# Nanobody designs against an Actinoplanes STAS domain-containing protein

Target sequence: MSKIPYFDAQPAPPEAGRFGWSHRHVGNADVICLAGELDHDAAAELRRRLMSVAASSAAVTIVLDLAEVSFIDAGCIRVIVELRTRGDKKLEVDGLHGIPEKVFQILGL

Starting nanobody, numbered sequentially along the chain: QVQLQESGGGLVQAGGSLRLSCAASGRTFSDYAMGWFRQAPGKEREFVATIRSTGGYTYYTDSVKGRFTISRDNAKNTVYLQMNSLKPDDTAVYYCAAVNFLIGGRLRPSDVDYWGQGTQVTVSS

Predicted complex (target, then binder):
Amino acid sequence: MSKIPYFDAQPAPPEAGRFGWSHRHVGNADVICLAGELDHDAAAELRRRLMSVAASSAAVTIVLDLAEVSFIDAGCIRVIVELRTRGDKKLEVDGLHGIPEKVFQILGL
Amino acid sequence: QVQLQESGGGLVQAGGSLRLSCAASGRTFSDYAMGWFRQAPGKEREFVATIRSTGGYTYYTDSVKGRFTISRDNAKNTVYLQMNSLKPDDTAVYYCAAVNFLIGGRLRPSDVDYWGQGTQVTVSS
């Protein structure tokens, strides 16, 4: 019976507030794929990263892909909505499903 | 700024199909998410469908899901609504919409930045 490193390399418990993040430039958009649980503790880091992209990129549009997000807290949703107040970016959210989709619907989004 | 003009409306029998087009003028059409709304006589304007600026994710109100398809051709600055299996309840003026912010998939009329002028669809039984 083999102890394959794959099973022995079980990830350490994720730090509170950690989530998946990848960033690509596609045409005139910054495409940001988020993953995992965007809980209360994630909001500050999410804000820092999103606002950094918005401030540093020449692209007109930010696309947030939530296809791999299983949960999102109201604080994280407020961070996303704050992008609306910048006035210099368009914003699209994509990939909503499951619990996050229901939360967005309840909030009238 | 963008200006929107719908076309393709008309009279059709129940069970039939129509394809609506919305031609956009102005720069940067490809930067906008787009949607369709409709307004029946005596009713408020209601959400029908949205599509992302890149043509990927689409979202539909429940009453049209499976029957209507929103699509776009950014090279032609045009968004489409393919309407199949039409019912008398689909009778309305259909409006094209452009938005700067598509946060969920659903839009309220107050979320819309630019409206088209509307095209009449009438479905007879």
């Amino acid at each position: 019976m083999s102890k394959i490193p794959y099973f022995d390399a079980q990830p350490a418990p994720p730090e509170a507030g950690r989530f998946g993040w990848s960033h690509r430039h596609v045409g005139n958009a910054d495409v940001i794929c988020l993953a995992g649980e965007l809980d209360h503790d994630a909001a500050a880091e999410l804000r820092r990263r999103l606002m950094s992209v918005a401030a540093s990129s020449a692209a007109v549009t930010i696309v947030l892909d939530l296809a791999e997000v299983s949960f999102i807290d109201a604080g994280c949703i407020r961070v996303i909505v704050e992008l609306r107040t910048r006035g210099d970016k368009k914003l699209e959210v994509d990939g909503l499903h499951g619990i996050p989709e229901k939360v967005f619907q309840i909030l009238g989004l | 700024q963008v200006q929107l003009q719908e076309s393709g409306g008309g009279l059709v029998q129940a069970g039939g199909s129509l394809r609506l087009s919305c031609a956009a003028s102005g720069r940067t059409f490809s930067d906008y998410a787009m949607g369709w709304f409709r307004q029946a006589p005596g009713k408020e304007r209601e959400f029908v469908a949205t599509i992302r600026s890149t043509g990927g994710y689409t979202y539909y109100t429940d009453s049209v899901k499976g029957r209507f398809t929103i699509s776009r051709d950014n090279a032609k600055n045009t968004v489409y609504l393919q309407m199949n299996s039409l019912k008398p309840d689909d009778t309305a003026v259909y409006y094209c919409a452009a938005v700067n912010f598509l946060i969920g998939g659903r839009l309220r009329p107050s979320d819309v930045d630019y409206w088209g002028q509307g095209t009449q669809v009438t479905v007879s039984s």

All structures and binding effects described here were computed, and none was measured.

## D31->T + L102->Y

The binder's D31, in CDR1, lay against target V60 and K90, while L102, in CDR3, made backbone hydrogen bonds with target strand residues L91 and V93. The variant was predicted to bind far less strongly than the starting nanobody, which remained the working design. No reliable pose emerged, and neither swap could be blamed individually.

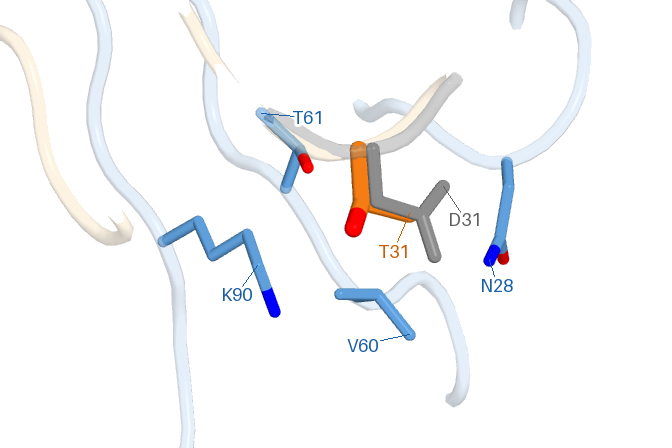
D31->T overlaid on the earlier pose near target N28, V60, T61 and K90, with the old side chain gray, the new one orange and target residues blue. Only one of the repeated predictions is pictured each time, with dashes for its possible hydrogen bonds; the description keeps to bonds found in a majority of the models.

## D31->H

This design changed only the aspartate beside target V60 and K90. Predicted affinity sank below that of the working design, and the swap was dropped. Histidine kept those contacts and also reached target N28, but giving up a negative charge near K90 may have cost more than the added packing returned.

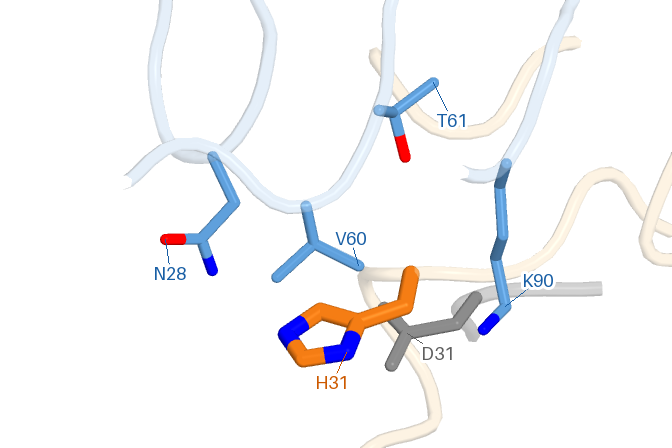
D31->H beside target N28, V60, T61 and K90.

## Y32->D + F101->W

In CDR1, Y32 rested on target K90; in CDR3, F101 lay against target R84 and L91. The pair was predicted to be strongly affinity-reducing and was discarded. The complex had no dependable pose. Tryptophan may have been too large for the space between helix and strand, though the new aspartate could also have been responsible.

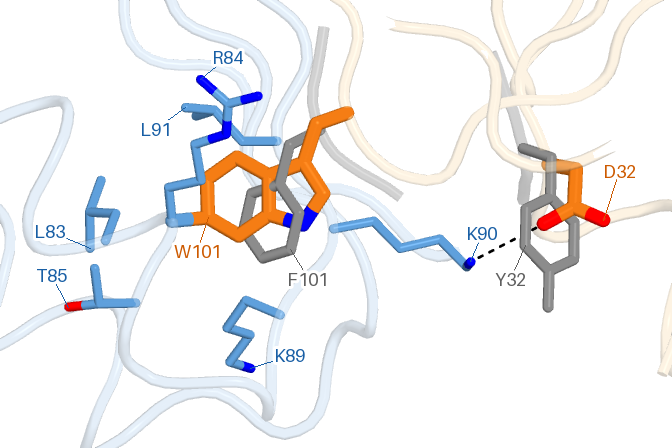
Y32->D + F101->W near target R84, K89, K90 and L91.

## L102->R

The binder's L102 paired through its backbone with target L91 and V93. With arginine there, engagement was expected to be severely impaired, so leucine stayed. The variant could not be placed with confidence. Arginine can make the same backbone bonds, which suggested that its long, charged side chain was hard to accommodate at this strand edge.

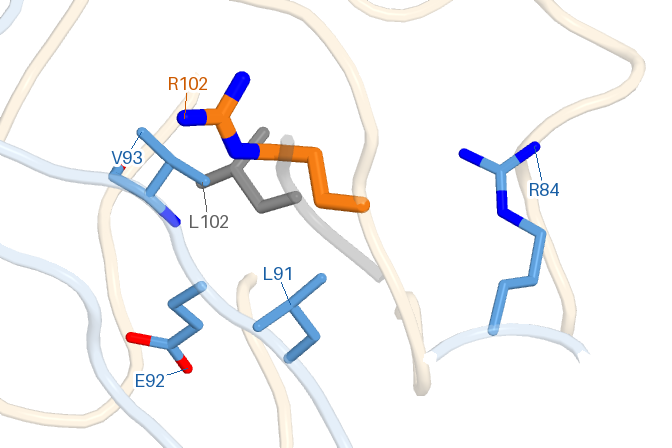
L102->R overlaid on the earlier pose near target R84, L91, E92 and V93.

## A33->N + R106->F

CDR1 residue A33 sat against target E92, and CDR3 residue R106 only grazed target L109. When these swaps went in, predicted affinity fell steeply, and neither was kept. No convincing pose remained. Asparagine may have crowded the approach to E92, but its effect could not be separated from that of the phenylalanine.

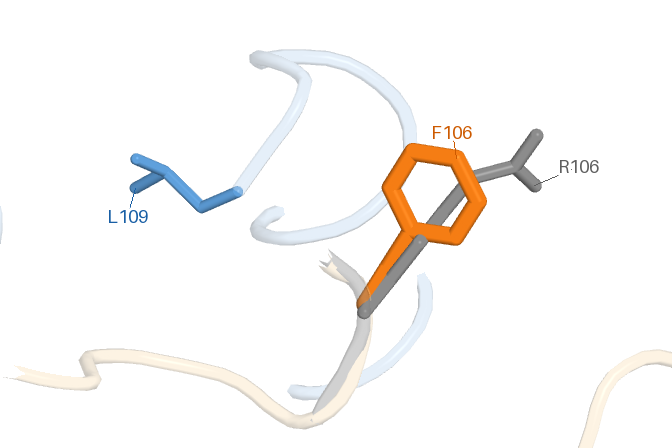
R106->F overlaid on the earlier pose near target L109.

## Y32->N + R52->S

The binder's Y32 leaned on target K90, while R52, in CDR2, lay across target E92 and D94 and formed a salt bridge with D94. This variant was predicted to bind more strongly and became the working design.

N32 stayed against K90 and added a hydrogen bond to it, whereas S52 only brushed the acidic residues. The salt bridge was evidently dispensable in this combination. Smaller side chains may have let the loops settle more comfortably, although neither swap was tested alone.

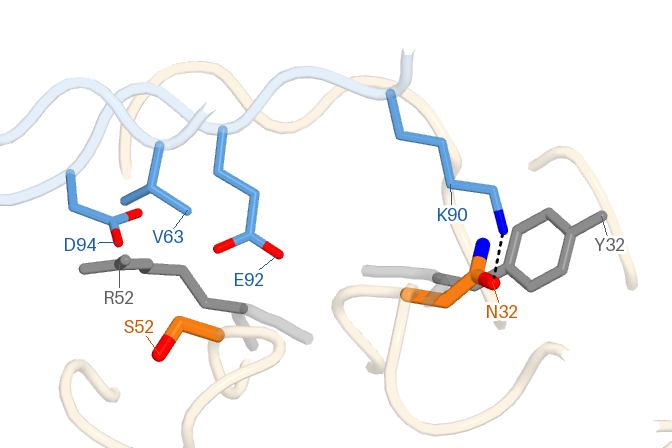
Y32->N + R52->S beside target V63, K90, E92 and D94.

## N32->G

The newly introduced N32 touched and hydrogen-bonded to target K90. With glycine in its place, predicted affinity rose above that of the working design, and the swap was carried forward.

G32 made only faint contact with target K90 and E92, but neighboring binder residue A33 gained packing and a backbone hydrogen bond to E92. Removing the side chain probably gave CDR1 the room or flexibility to make that bond.

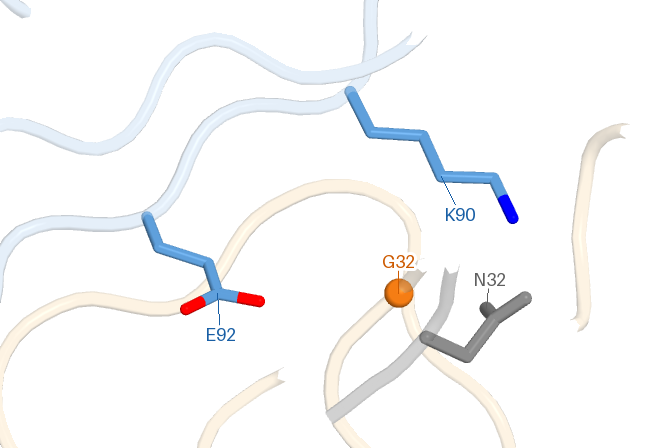
N32->G beside target K90 and E92.

## L102->T

The binder's L102 still made backbone hydrogen bonds with target L91 and V93. Threonine was predicted to be affinity-reducing, and the working design was unchanged. T102 preserved the pairing and packed against target E92, while A33 lost its packing and hydrogen bond there. In this background, the two binder residues may have competed for the glutamate.

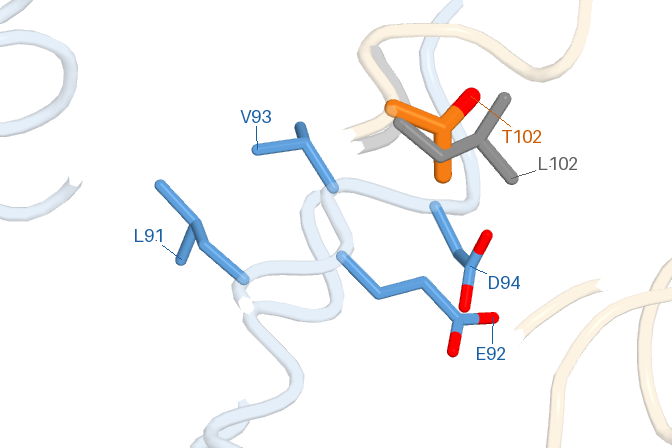
L102->T beside target L91, E92, V93 and D94.

## A33->N + S53->N

The binder's A33 and CDR2 residue S53 both hydrogen-bonded to target E92 through their backbones, with S53 also using its hydroxyl. With asparagine at both positions, engagement was expected to be greatly impaired, and the pair was rejected. No trustworthy pose was found. The larger side chains may have kept the backbone from reaching E92.

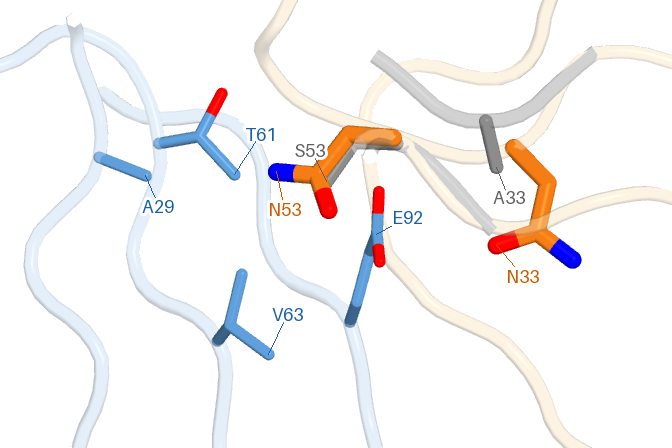
A33->N + S53->N overlaid on the earlier pose near target A29, T61, V63 and E92.

## L102->T + R106->H

In the working design, L102 paired with target L91 and V93, and R106 had no lasting target contact. When both swaps went in, predicted affinity rose, making this the new working design.

T102 kept the backbone pairing, H106 made no persistent contact, and the binder's Y59 gained a hydrogen bond to target D94. Since L102->T alone had lowered predicted affinity in the same background, R106->H made the difference when threonine was present. Its effect was presumably indirect, perhaps through the shape of CDR3; the contacts did not reveal how.

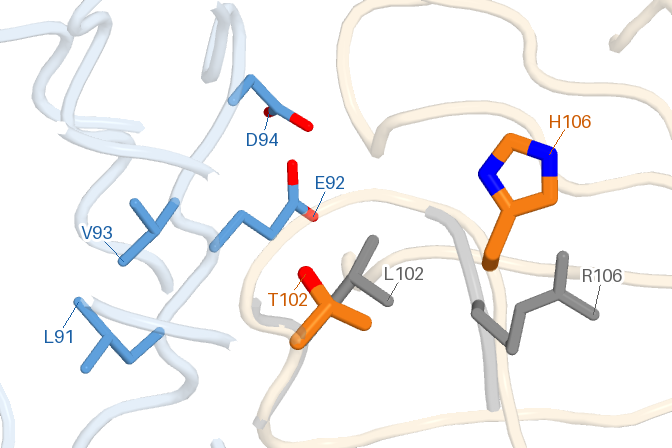
L102->T + R106->H, shown with target L91, E92, V93 and D94.

## Y57->L + F101->S

CDR2 residue Y57 hydrogen-bonded to target D65 and covered D65, D94 and G95, while F101 lay on target R84 and L91. The variant was predicted to bind far less strongly than the working design and was set aside. Its pose was uncertain. Losing aromatic surface in separate parts of the interface was a plausible cause.

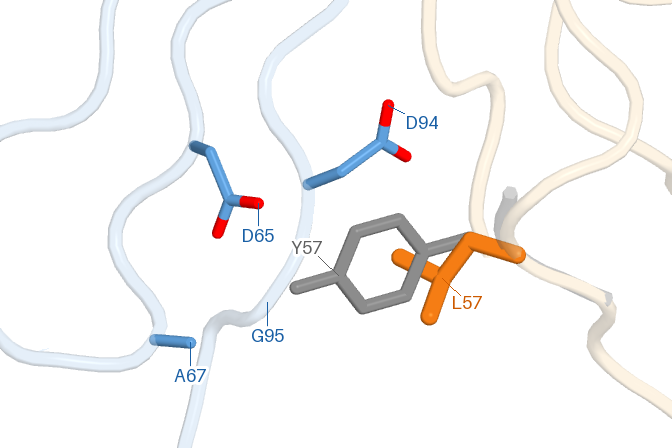
Y57->L overlaid on the earlier pose near target D65, A67, D94 and G95.

## Y59->F + R108->Y

In CDR2, Y59 hydrogen-bonded to target D94; in CDR3, R108 just reached target G108. Predicted affinity sank far below that of the working design, so both original residues stayed.

Neither replacement held a steady contact. The binder's A33 also lost its packing against target E92, and T54 came away from target V26. Phenylalanine lacks the hydroxyl needed for the D94 bond, a likely contributor, though R108->Y may have shared the blame.

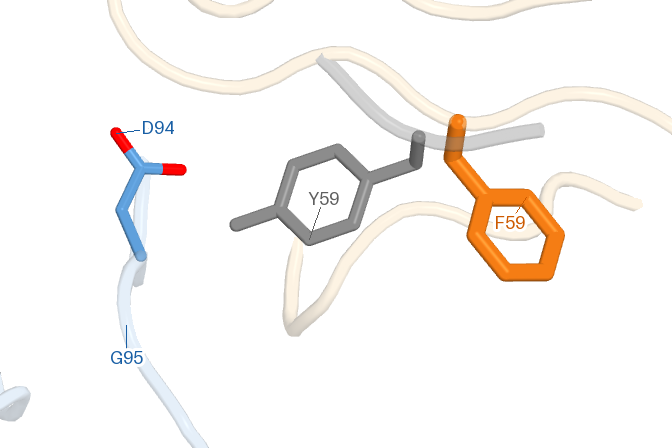
Y59->F beside target D94 and G95.

## S52->G + T102->N

The binder's S52 lightly touched target E92 and D94, and T102 paired with target L91 and V93. The combination was predicted to be strongly affinity-reducing and was not retained.

N102 kept the backbone bonds and G52 still grazed E92, but the pose shifted, and Y57 lost its contacts with target D65 and G95. Strand pairing alone was apparently not enough to hold CDR2 in place.

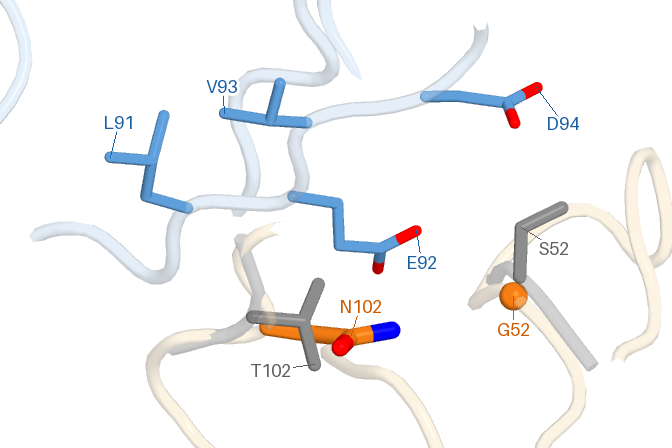
S52->G + T102->N beside target L91, E92, V93 and D94.

## Y59->T + T102->R

The binder's Y59 donated a hydrogen bond to target D94, while the T102 backbone bonded to target L91 and V93. With these swaps, engagement was expected to be badly impaired, and both were dropped. No credible pose resulted. Arginine at 102 had already been unfavorable alone, and threonine at 59 was probably too short to reach D94.

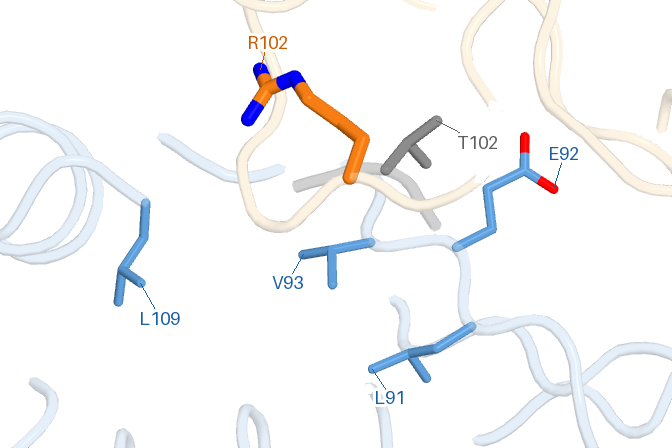
T102->R near target L91, E92, V93 and L109.

## D31->N + S53->A

By this stage, the binder's D31 touched and hydrogen-bonded to target N28, and S53 held target E92 through backbone and hydroxyl. When this pair went in, predicted affinity fell, leaving the working design in place.

N31 kept the N28 contacts and added packing on target V60 and a backbone hydrogen bond to target T61. The binder's T28 also gained contacts with target V60 and K90. A53 retained only the backbone bond to E92. The lost hydroxyl, the lost charge at 31, or both may have outweighed the additions.

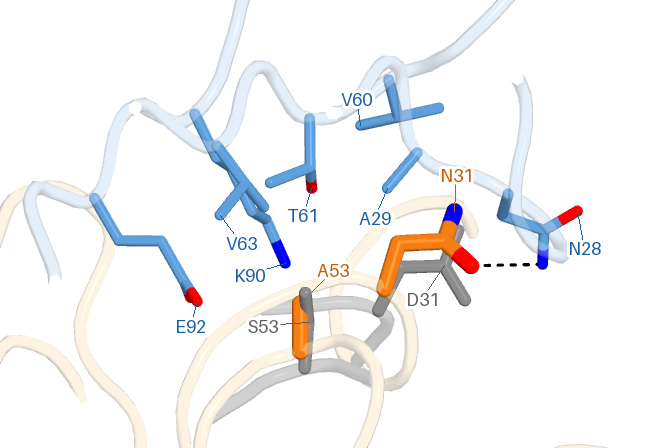
D31->N + S53->A near target N28, V60, T61, K90 and E92.

## S52->N + F101->Y

The binder's S52 skimmed target E92 and D94, and F101 sat against target R84 and L91. The variant was predicted to bind much less strongly than the working design and was discarded. Without a reliable pose, the cause was unclear, although a tyrosine hydroxyl might have fitted poorly against nonpolar L91.

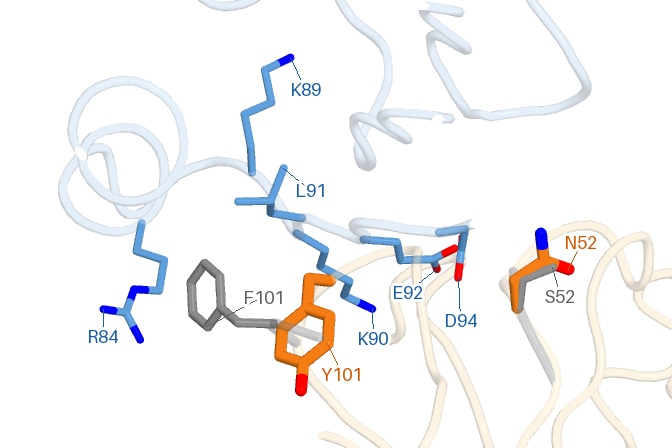
S52->N + F101->Y overlaid on the earlier pose near target R84, L91, E92 and D94.

## Y57->T

The binder's Y57 spanned target D65, D94 and G95 and hydrogen-bonded to D65. With threonine, predicted affinity dropped far below that of the working design, so tyrosine stayed.

T57 made only marginal contact with D94, and Y59 lost its hydrogen bond to that residue. Threonine offered a hydroxyl but neither the reach nor the flat surface of tyrosine, whose ring probably also helped position Y59.

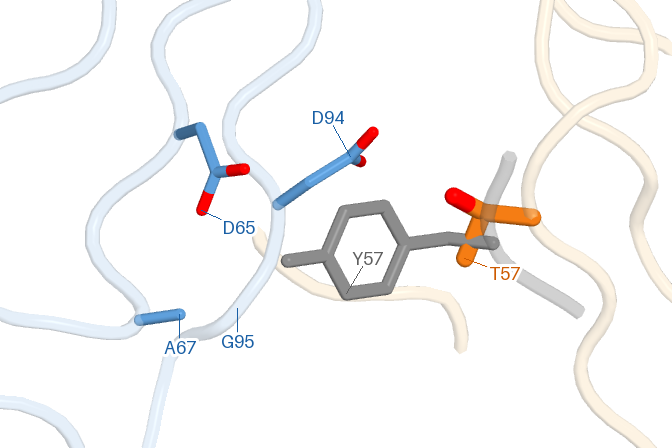
Y57->T beside target D65, A67, D94 and G95.

## S53->N + T54->F

In CDR2, S53 hydrogen-bonded to target E92, and T54 rested on target V26. The pair was predicted to be strongly affinity-reducing and was left out. The binder had no well-defined pose. Both swaps added bulk, which may have pushed this loop off the target's strands.

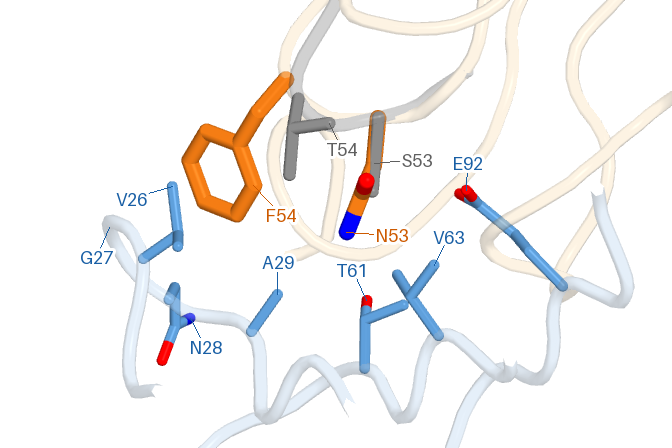
S53->N + T54->F overlaid on the earlier pose near target V26, A29, V63 and E92.

## S53->H

This design replaced only the serine whose backbone and hydroxyl held target E92. With histidine, engagement was expected to be severely impaired, and the swap was rejected.

The pose moved and H53 found no stable contact. The binder's A33 lost its hold on E92, and T54 left target V26. The ring was probably too large for this site, consistent with both designs that put asparagine here.

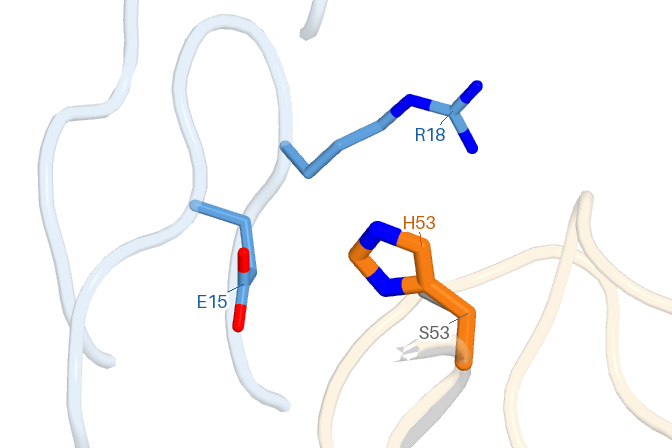
S53->H near target E15 and R18, with the old binder overlaid on the new pose.

## The final design and what the target favors

The best design came from the L102->T + R106->H step and differed from the start by Y32->G + R52->S + L102->T + R106->H. It had a confidently modelled interface and was predicted to bind far more strongly than the starting nanobody.

Final sequence: QVQLQESGGGLVQAGGSLRLSCAASGRTFSDGAMGWFRQAPGKEREFVATISSTGGYTYYTDSVKGRFTISRDNAKNTVYLQMNSLKPDDTAVYYCAAVNFTIGGHLRPSDVDYWGQGTQVTVSS

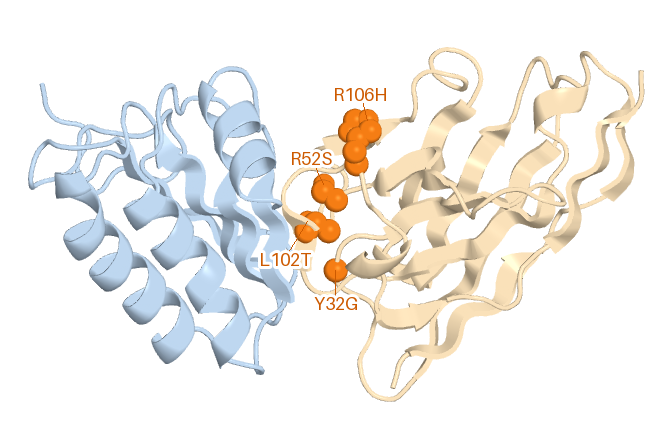
The whole final complex, with the target pale blue, the binder pale orange and side chains that differ from the start as orange spheres.

The predictions favored a CDR3 that paired with the target's strand edge, with the backbones of N100, T102 and G104 bonding to target L91 and V93. Nonpolar side chains flanked this pairing: F101 on target R84 and L91, and I103 on target V93, F104 and L109. Every design replacing F101 fared far worse, though always alongside another swap. Position 102 accepted leucine, or threonine accompanied by H106, while arginine was disfavored even alone.

Around target E92, the predictions favored small binder residues: glycine at 32, alanine at 33 and serine at 53, whose hydroxyl supplemented the backbone bonds. Serine at 52 served without the original salt bridge. Target D65 and D94 were best met by Y57 and Y59, with their long reach and hydrogen-bonding hydroxyls. Aspartate remained the preferred residue at 31, beside target N28, and T54 supplied packing on target V26.

The changes to avoid, on these predictions, were added bulk near target E92, shortening Y57, removing the Y59 hydroxyl and placing arginine at 102. Extra contacts at the edge of the site did not by themselves signal a better design; the favored one held CDR1 and CDR2 against the target's acidic residues while preserving the CDR3 strand pairing.